# An antibody Fv against a bacterial ABM domain-containing protein

The starting design is an antibody Fv that sits across a patch of helix, loop and strand on a bacterial ABM domain-containing protein.

Starting design: VH: DVQLQESGPGLVKPSQSLSLTCSVTGYSRDTIVKDNWIRQFPGNKLEWMGYIDYMGKIGYNPSLKNRVSITRDTSKNQFFLKLNSVTAEDTARYYCTRSWFGFAYWGQGTLVTVSA VL: DIVMTQSQKFMSTSVGDRVSITCKASQNINTRVAWYQQKPGQSPKLLIYSASSRYTGVPDRFTGSGSGTDFTLTINNMKSEDLADYFCQQYYSLPYTFGAGTKLELK

Target: MSIWVILKSQVKSEKYDDLMGFLEKNLPRVRSFPGCFGVSVQRSSDDRTMLFQERWLSRSHHESYLESISQNGVMEALAGFLEKPPEILYLEDVDI

Computed backbone of the complex, before any changes:
């Protein structure tokens, strides 16, 4: 059963444009990673909150992705744009 | 504004088990972090003991030779340290910490003395 | 285990000085180094991660540098509140390990 992964991030002051450049380079990698069905990105009107809405085959596929980017330095680079660690939710569809 | 606070007995007899609780306040339990135990010996040497991460994945320092157990209760925003078969060499100040890249959040630490 | 060596246990300094504290890793750890400040009776505080990235709220007089095996924490324009113990730490591989610390003292 596929799942939603929601990441909520707080972007450092003055780092929004730099983060956009980073994401343009790195989102294709997420979207092509095994088990990823898609990623959409939303922002608050003040550019301080960024939401990643992702669809994955399973939680373990997403955890494998997180492990991969922890090893290759992408997660550390992402941390440089953020005030604090992202909030993360693993959610299932409700059939209604 | 995340805060961590250690609690537990300050005195433990040799061969017994040391048990500590870390209580987390101001916390979203659903963040991409590792929750760690670190101790500081007399003379200031710091030793990482282990972590439990947001996925429940565990890592231990092999120097502790399977004496260590780290668990959590996410409903209470707590995580726990158990250290078995303690000796005087386990006398230290014990910290709970939270990390993403580096240990950014520390409790104030609790002194545990192992003495007969 | 990766050994982090801080060869100077004590350093004498004066307010206004530029102070450099060194740390050497026993193997290449890329940039996966953090630096901590600890004052008497307090918990360690994170200053630097990824060898050179300042943690939120850390004054810009603290700079980190290095990659591979040799790392440096530099304090420009040293202030009396900077008198403390300083520790390096690697998070390249488990177990995470710390240096023995360097204590800054007034001359």
């Amino acid at each position: 059963m596929s799942i939603w992964v929601i990441l909520k991030s707080q972007v450092k002051s003055e780092k929004y444009d730099d983060l956009m450049g980073f994401l343009e380079k790195n989102l294709p990698r997420v979207r092509s990673f095994p088990g990823c069905f898609g990623v959409s990105v939303q922002r608050s009107s003040d550019d301080r909150t960024m939401l990643f809405q992702e669809r994955w085959l399973s939680r373990s596929h997403h955890e494998s992705y997180l492990e991969s980017i922890s090893q290759n330095g992408v997660m550390e680079a992402l941390a440089g744009f953020l005030e604090k660690p992202p909030e993360i939710l693993y959610l299932e569809d409700v059939d209604i | 504004d995340v805060q961590l606070q250690e609690s537990g007995p300050g005195l433990v007899k040799p061969s017994q088990s040391l048990s500590l609780t870390c209580s987390v306040t101001g916390y979203s339990r659903d963040t991409i972090v590792k929750d760690n135990w670190i101790r500081q010996f007399p003379g200031n040497k710091l030793e990482w003991m282990g972590y439990i991460d947001y996925m429940g994945k565990i890592g231990y320092n092999p120097s502790l030779k399977n004496r260590v157990s780290i668990t959590r209760d996410t409903s209470k925003n707590q995580f726990f340290l158990k250290l078995n078969s303690v000796t005087a060499e386990d006398t230290a100040r014990y910290y709970c910490t939270r990390s993403w890249f580096g240990f950014a959040y520390w409790g104030q630490g609790t002194l545990v003395t192992v003495s007969a | 285990d990766i050994v982090m060596t801080q060869s100077q246990k004590f350093m004498s300094t004066s307010v206004g000085d530029r102070v450099s504290i060194t740390c050497k890793a026993s193997q290449n750890i890329n940039t996966r180094v953090a630096w901590y400040q600890q004052k008497p009776g307090q918990s360690p505080k994170l200053l630097i991660y990824s060898a050179s990235s300042r943690y939120t709220g850390v004054p810009d007089r603290f700079t980190g540098s290095g990659s591979g095996t040799d790392f440096t924490l530099t304090i420009n324009n040293m202030k009396s509140e900077d008198l403390a113990d300083y520790f390096c730490q690697q998070y390249y591989s488990l177990p995470y390990t710390f240096g023995a610390g360097t204590k800054l003292e007034l001359k």

HC and LC mark the binder's heavy and light chains, each numbered sequentially rather than by an antibody scheme. All structures and binding effects here are computed estimates awaiting experimental confirmation.

In CDR-H1, HC Asp30 and Ile32 form backbone hydrogen bonds with target Ile88 and Pro86. In CDR-H2, HC Tyr54 rests against target Leu66 and Ile88, HC Met55 lies on target Glu63, and HC Lys57 forms a salt bridge with target Glu67. In CDR-H3, HC Trp100 and Phe101 cover the surface around target Met75 and Ala79. LC Arg32, Ser50 and Tyr91 converge on target Glu76.

## The heavy-chain loops and the target's helices

Q: Would HC M55T + W100T tighten or loosen the predicted grip on the target?

A: Loosen it greatly, so the starting sequence remains the working design. HC Trp100 had covered target Met75, Ala79, Leu82, Lys84, Pro85 and Pro86, and the variant cannot be placed reliably. Threonine is plausibly too small and polar for this largely nonpolar patch, though the replacement beside target Glu63 may share the blame.

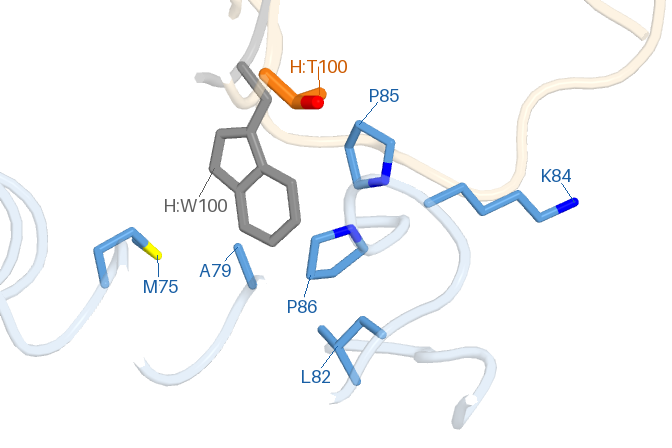
HC W100T, with the variant laid onto the earlier pose, shows the old side chain in gray, the new in orange, and target residues including Met75, Ala79 and Pro86 in blue. Dashes in these pictures mark polar contacts in a single prediction; the description keeps to bonds found in a majority of the models.

Q: Is it true that HC M55L + W100F would leave binding unaffected?

A: Yes, predicted binding is essentially unaffected, and the working design stays. HC Leu55 still meets target Glu63, while HC Phe100 keeps target Met75, Ala79, Pro85 and Pro86 but gives up Leu82 and Lys84. A smaller ring appears able to cover the core of the patch, although contacts also shift elsewhere.

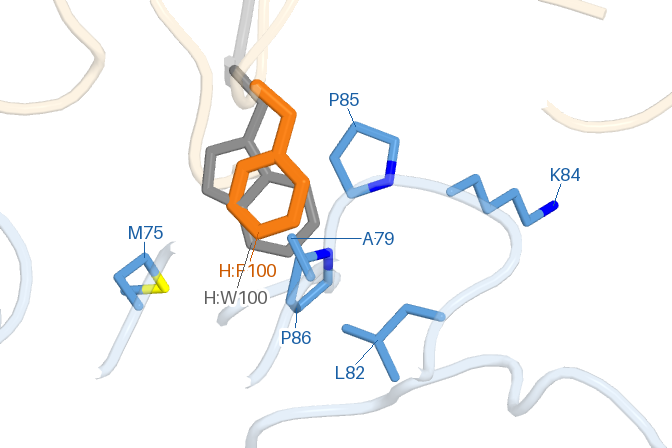
HC W100F is shown with target Met75, Ala79, Leu82, Lys84, Pro85 and Pro86.

Q: How does HC F101S affect the thermodynamic favourability of binding?

A: It is computed to stay about the same, and the replacement is not kept. HC Phe101 lay against target Met75, Glu76 and Ala79, whereas serine only grazes the last two. LC Arg32 and Ser50 now press against target Glu76, which may compensate.

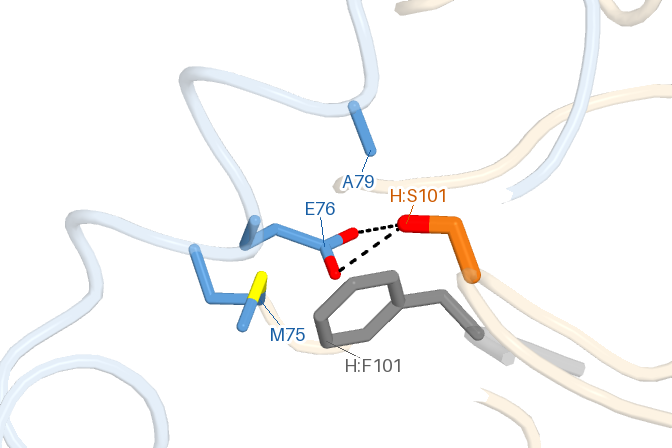
HC F101S is shown with target Met75, Glu76 and Ala79.

Q: Would the HC Y54R + LC T56I variant hurt the binder's grip?

A: Yes, it is predicted to weaken binding, so both replacements are dropped. HC Arg54 gives up tyrosine's contacts with target Leu66 and Ile88 and brings a positive charge near target Arg59. HC Ile32 also loses its backbone bond to target Pro86. These costs seem to outweigh gains such as LC Ile56 resting on target Glu83, but the round does not separate the replacements.

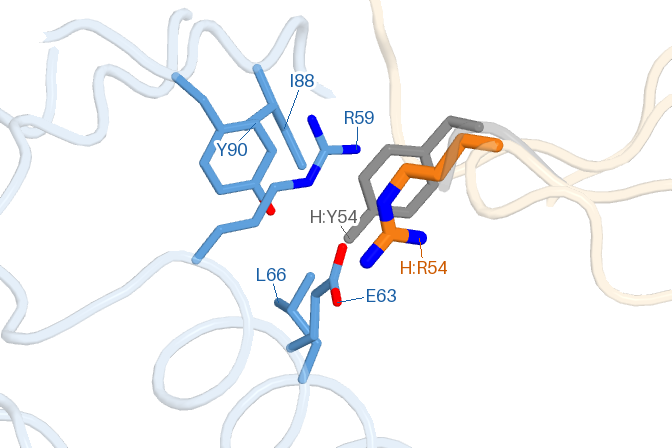
HC Y54R is shown with target Arg59, Glu63, Leu66, Ile88 and Tyr90.

## Target Glu76 and the strand edge

Q: Would LC Y91V tighten or loosen the modelled grip?

A: Neither, likely, and tyrosine stays. Valine cannot supply its hydrogen bond to target Glu76, but new bonds link LC Tyr49 to target Lys12 and LC Thr56 to target Glu83. The lost bond therefore looks dispensable or replaceable.

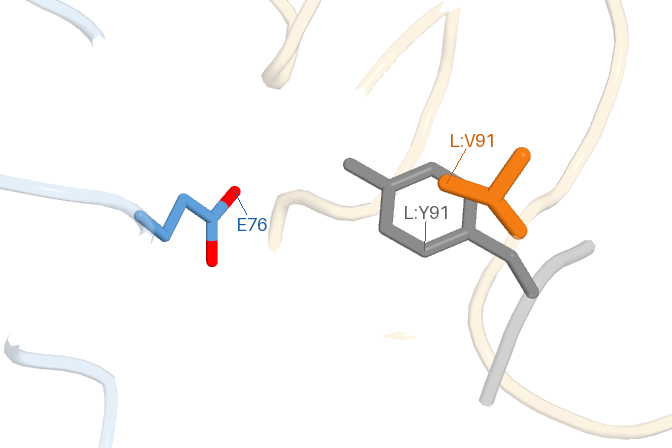
LC Y91V is shown with target Glu76.

Q: Is it true that HC D30Y would leave binding unchanged?

A: Yes, essentially so in the prediction, and aspartate stays. Tyrosine preserves the backbone bond to target Ile88 and adds packing against Ile88 and Leu89. Its neighbour HC Thr31 loses touch with target Pro86 and Glu87, perhaps cancelling the gain.

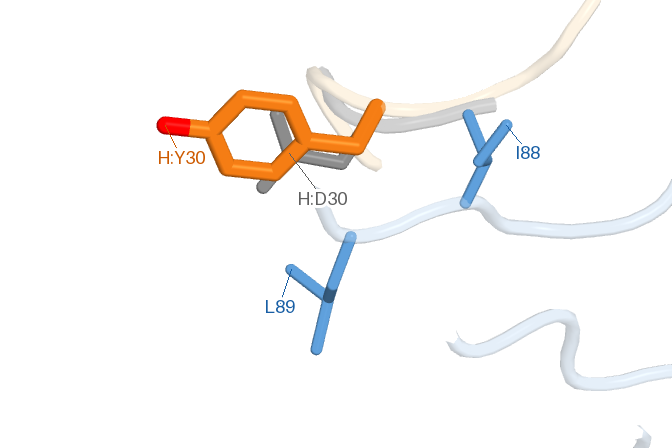
HC D30Y is shown with target Ile88 and Leu89.

## Around target Ala79 and the adjoining loop

Q: How is the favourability of binding affected by HC D30E + W100R?

A: It is predicted to fall sharply, and neither replacement is kept. No dependable pose emerges, so the new contacts are unknown. Glutamate is a conservative change at the strand edge, which makes a charge on tryptophan's nonpolar patch the likelier, though unproven, cause.

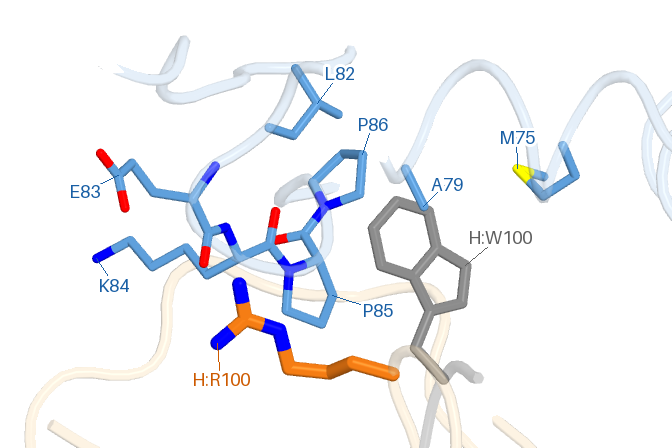
HC W100R, with the variant laid onto the earlier pose, is shown with target Met75, Ala79 and Leu82 through Pro86.

Q: Would the HC Y54F + W100F variant hurt the binder's grip?

A: No, it is expected to improve it, and this becomes the working design. HC Phe54 keeps target Leu66 and Ile88, while HC Phe100 holds target Met75, Ala79, Pro85 and Pro86. Both replacements remove a polar group while preserving an aromatic ring, which may suit these nonpolar partners. HC W100F brought no net gain alongside HC M55L, but neither of this round's replacements is tested alone, so the credit belongs to the pair.

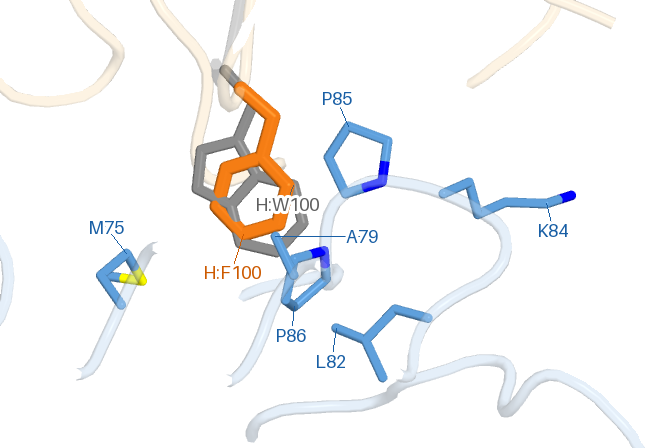
HC W100F is shown among target Met75, Ala79, Leu82, Lys84, Pro85 and Pro86.

Q: Would HC F100M + LC Y91K tighten or loosen the computed grip?

A: Loosen it by a wide margin, leaving the working design as it is. The variant has no trustworthy pose. Methionine removes the flat ring from the target's Pro85 and Pro86 patch, and lysine replaces a tyrosine that touched and hydrogen-bonded to target Glu76. Losing the HC ring may matter most, since LC 91 tolerated valine, but lysine's charge could also contribute.

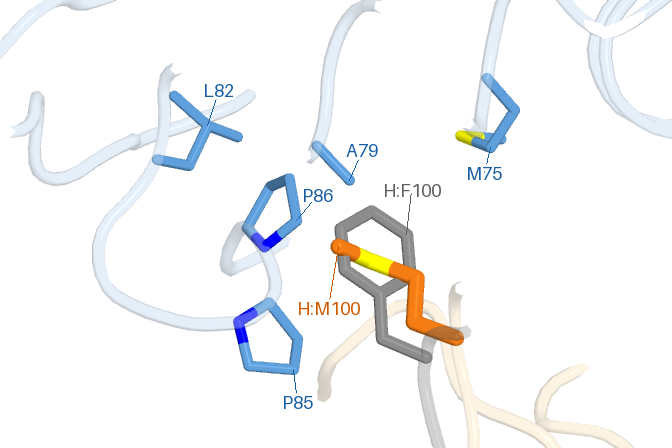
HC F100M is shown with target Met75, Ala79, Leu82, Pro85 and Pro86.

Q: Is it true that HC F103R would leave binding unaffected?

A: No, predicted binding rises, and the replacement joins the working design. Phenylalanine had no lasting target contact, whereas arginine hydrogen-bonds to the backbone of target Ala79 and Leu82. Its long side chain is well suited to reaching carbonyl oxygens near a helix end. This apparently outweighs the nearby positive charge of target Lys12 and the loss of bonds from LC Ser50 and Tyr91 to target Glu76.

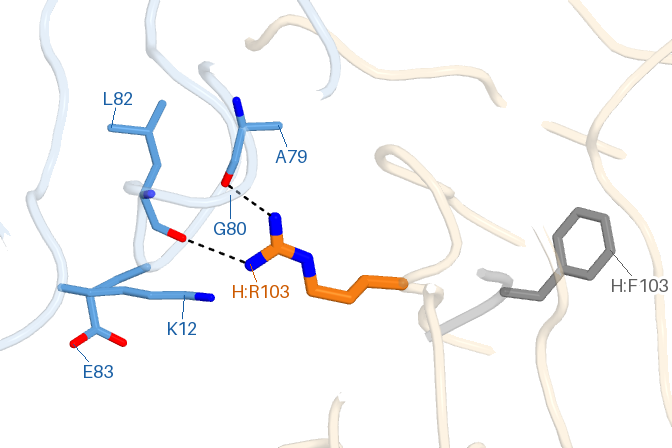
HC F103R, with the old binder laid onto the new pose, is shown with target Lys12, Ala79, Gly80, Leu82 and Glu83.

## The loops flanking CDR-H3

Q: What does HC M55L do to the thermodynamic favourability of binding?

A: It goes down in the model, so methionine stays. Leucine keeps target Glu63 and adds Glu67, yet HC Ile32 loses its backbone bond to target Pro86. The branched side chain may shift how the binder sits. Its earlier neutral showing came with HC W100F in a different background, so the cost may depend on context.

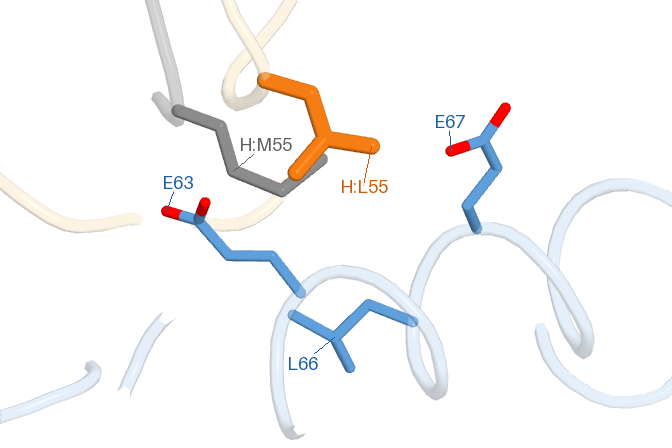
HC M55L is shown with target Glu63, Leu66 and Glu67.

Q: Would the LC Y91W variant hurt the binder's grip?

A: No, binding is predicted to hold steady, and the working design is unchanged. LC Tyr91 now only brushes target Glu76, and tryptophan makes fuller contact without benefit. Together with the valine result, this suggests that size matters little here.

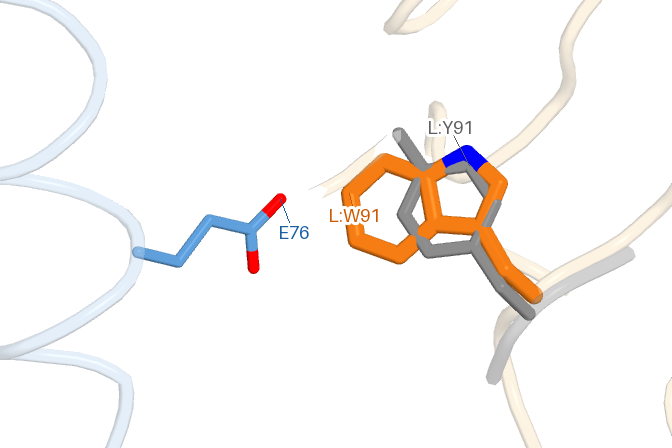
LC Y91W is shown with target Glu76.

Q: Would HC S28I tighten or loosen the predicted grip?

A: Loosen it, so serine stays. In the working design HC Ser28 sits against target Glu87, a contact that isoleucine does not sustain. A small polar residue may fit beside this acidic side chain better than a branched hydrocarbon does.

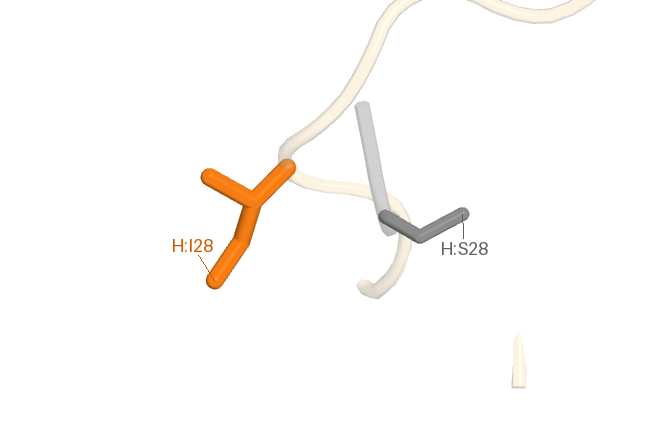
HC S28I is shown with the old binder laid onto the new pose and no target residue near enough to draw.

Q: Is it true that HC D30P + M55L would leave binding unchanged?

A: No, computed binding drops, and the pair is discarded. The backbone bonds from HC 30 to target Ile88 and from HC Ile32 to target Pro86 both disappear. Unlike aspartate or tyrosine, proline has no backbone NH and restricts the loop's shape, which could disrupt this pairing. However, HC M55L alone is already unfavourable, so proline's share is uncertain.

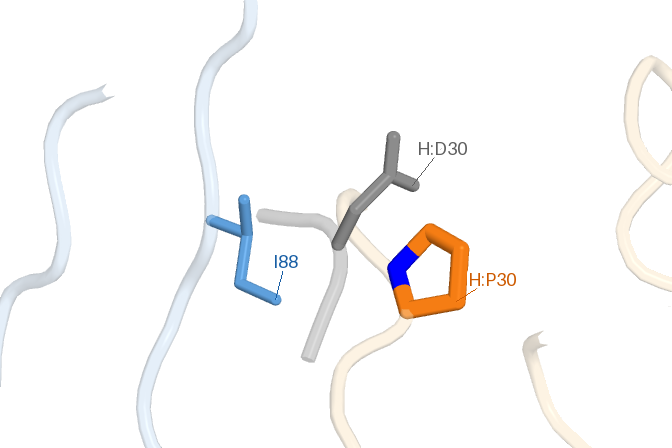
HC D30P is shown with target Ile88.

Q: How is the favourability of binding affected by LC Y92N?

A: It is predicted to go up, and the replacement enters the working design. Neither tyrosine nor asparagine keeps a steady hold on the target from this CDR-L3 position, so the contacts do not explain the gain.

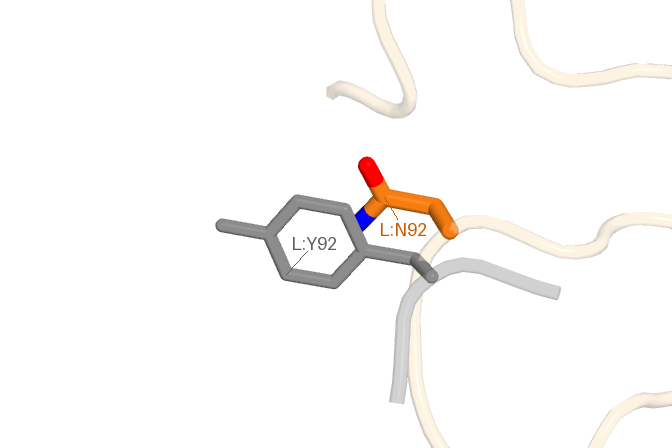
LC Y92N is shown with no target residue close enough to draw.

## The whole interface

The best design carries HC Y54F + W100F + F103R and LC Y92N. It is predicted to bind far better than the start, with a confidently modelled interface.

Final design: VH: DVQLQESGPGLVKPSQSLSLTCSVTGYSRDTIVKDNWIRQFPGNKLEWMGYIDFMGKIGYNPSLKNRVSITRDTSKNQFFLKLNSVTAEDTARYYCTRSFFGRAYWGQGTLVTVSA VL: DIVMTQSQKFMSTSVGDRVSITCKASQNINTRVAWYQQKPGQSPKLLIYSASSRYTGVPDRFTGSGSGTDFTLTINNMKSEDLADYFCQQYNSLPYTFGAGTKLELK

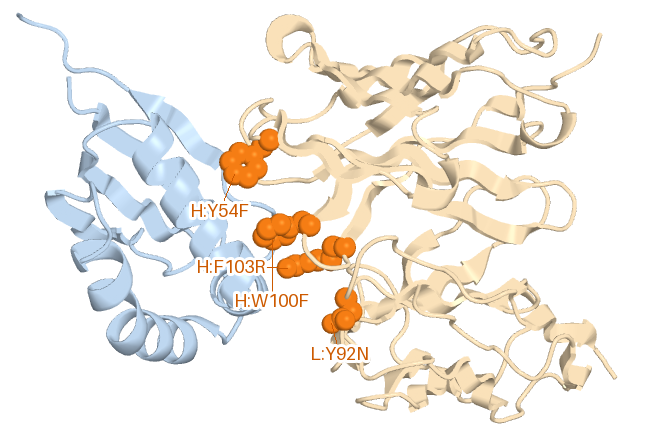
The final complex is shown with the target in pale blue, the binder in pale orange and the side chains that differ from the start as orange spheres.

The predictions favour an aromatic ring at HC 100 against target Ala79, Pro85 and Pro86, and another at HC 54 against target Leu66, with phenylalanine at both doing best. They favour arginine at HC 103 for bonding to the target backbone, and a CDR-H1 whose backbone stays paired with target Pro86 and Ile88. Serine is preferred to isoleucine at HC 28, and methionine to leucine at HC 55.

Salt bridges from HC Lys57 to target Glu67 and from LC Arg32 to target Glu76 persist, though no round tests them. HC 101 and LC 91 tolerate changes in size, and asparagine is favoured at LC 92 for reasons that remain unclear.

The predictions argue against threonine, arginine or methionine at HC 100, arginine at HC 54 near target Arg59, and proline at HC 30, although each of these was tried only alongside another replacement.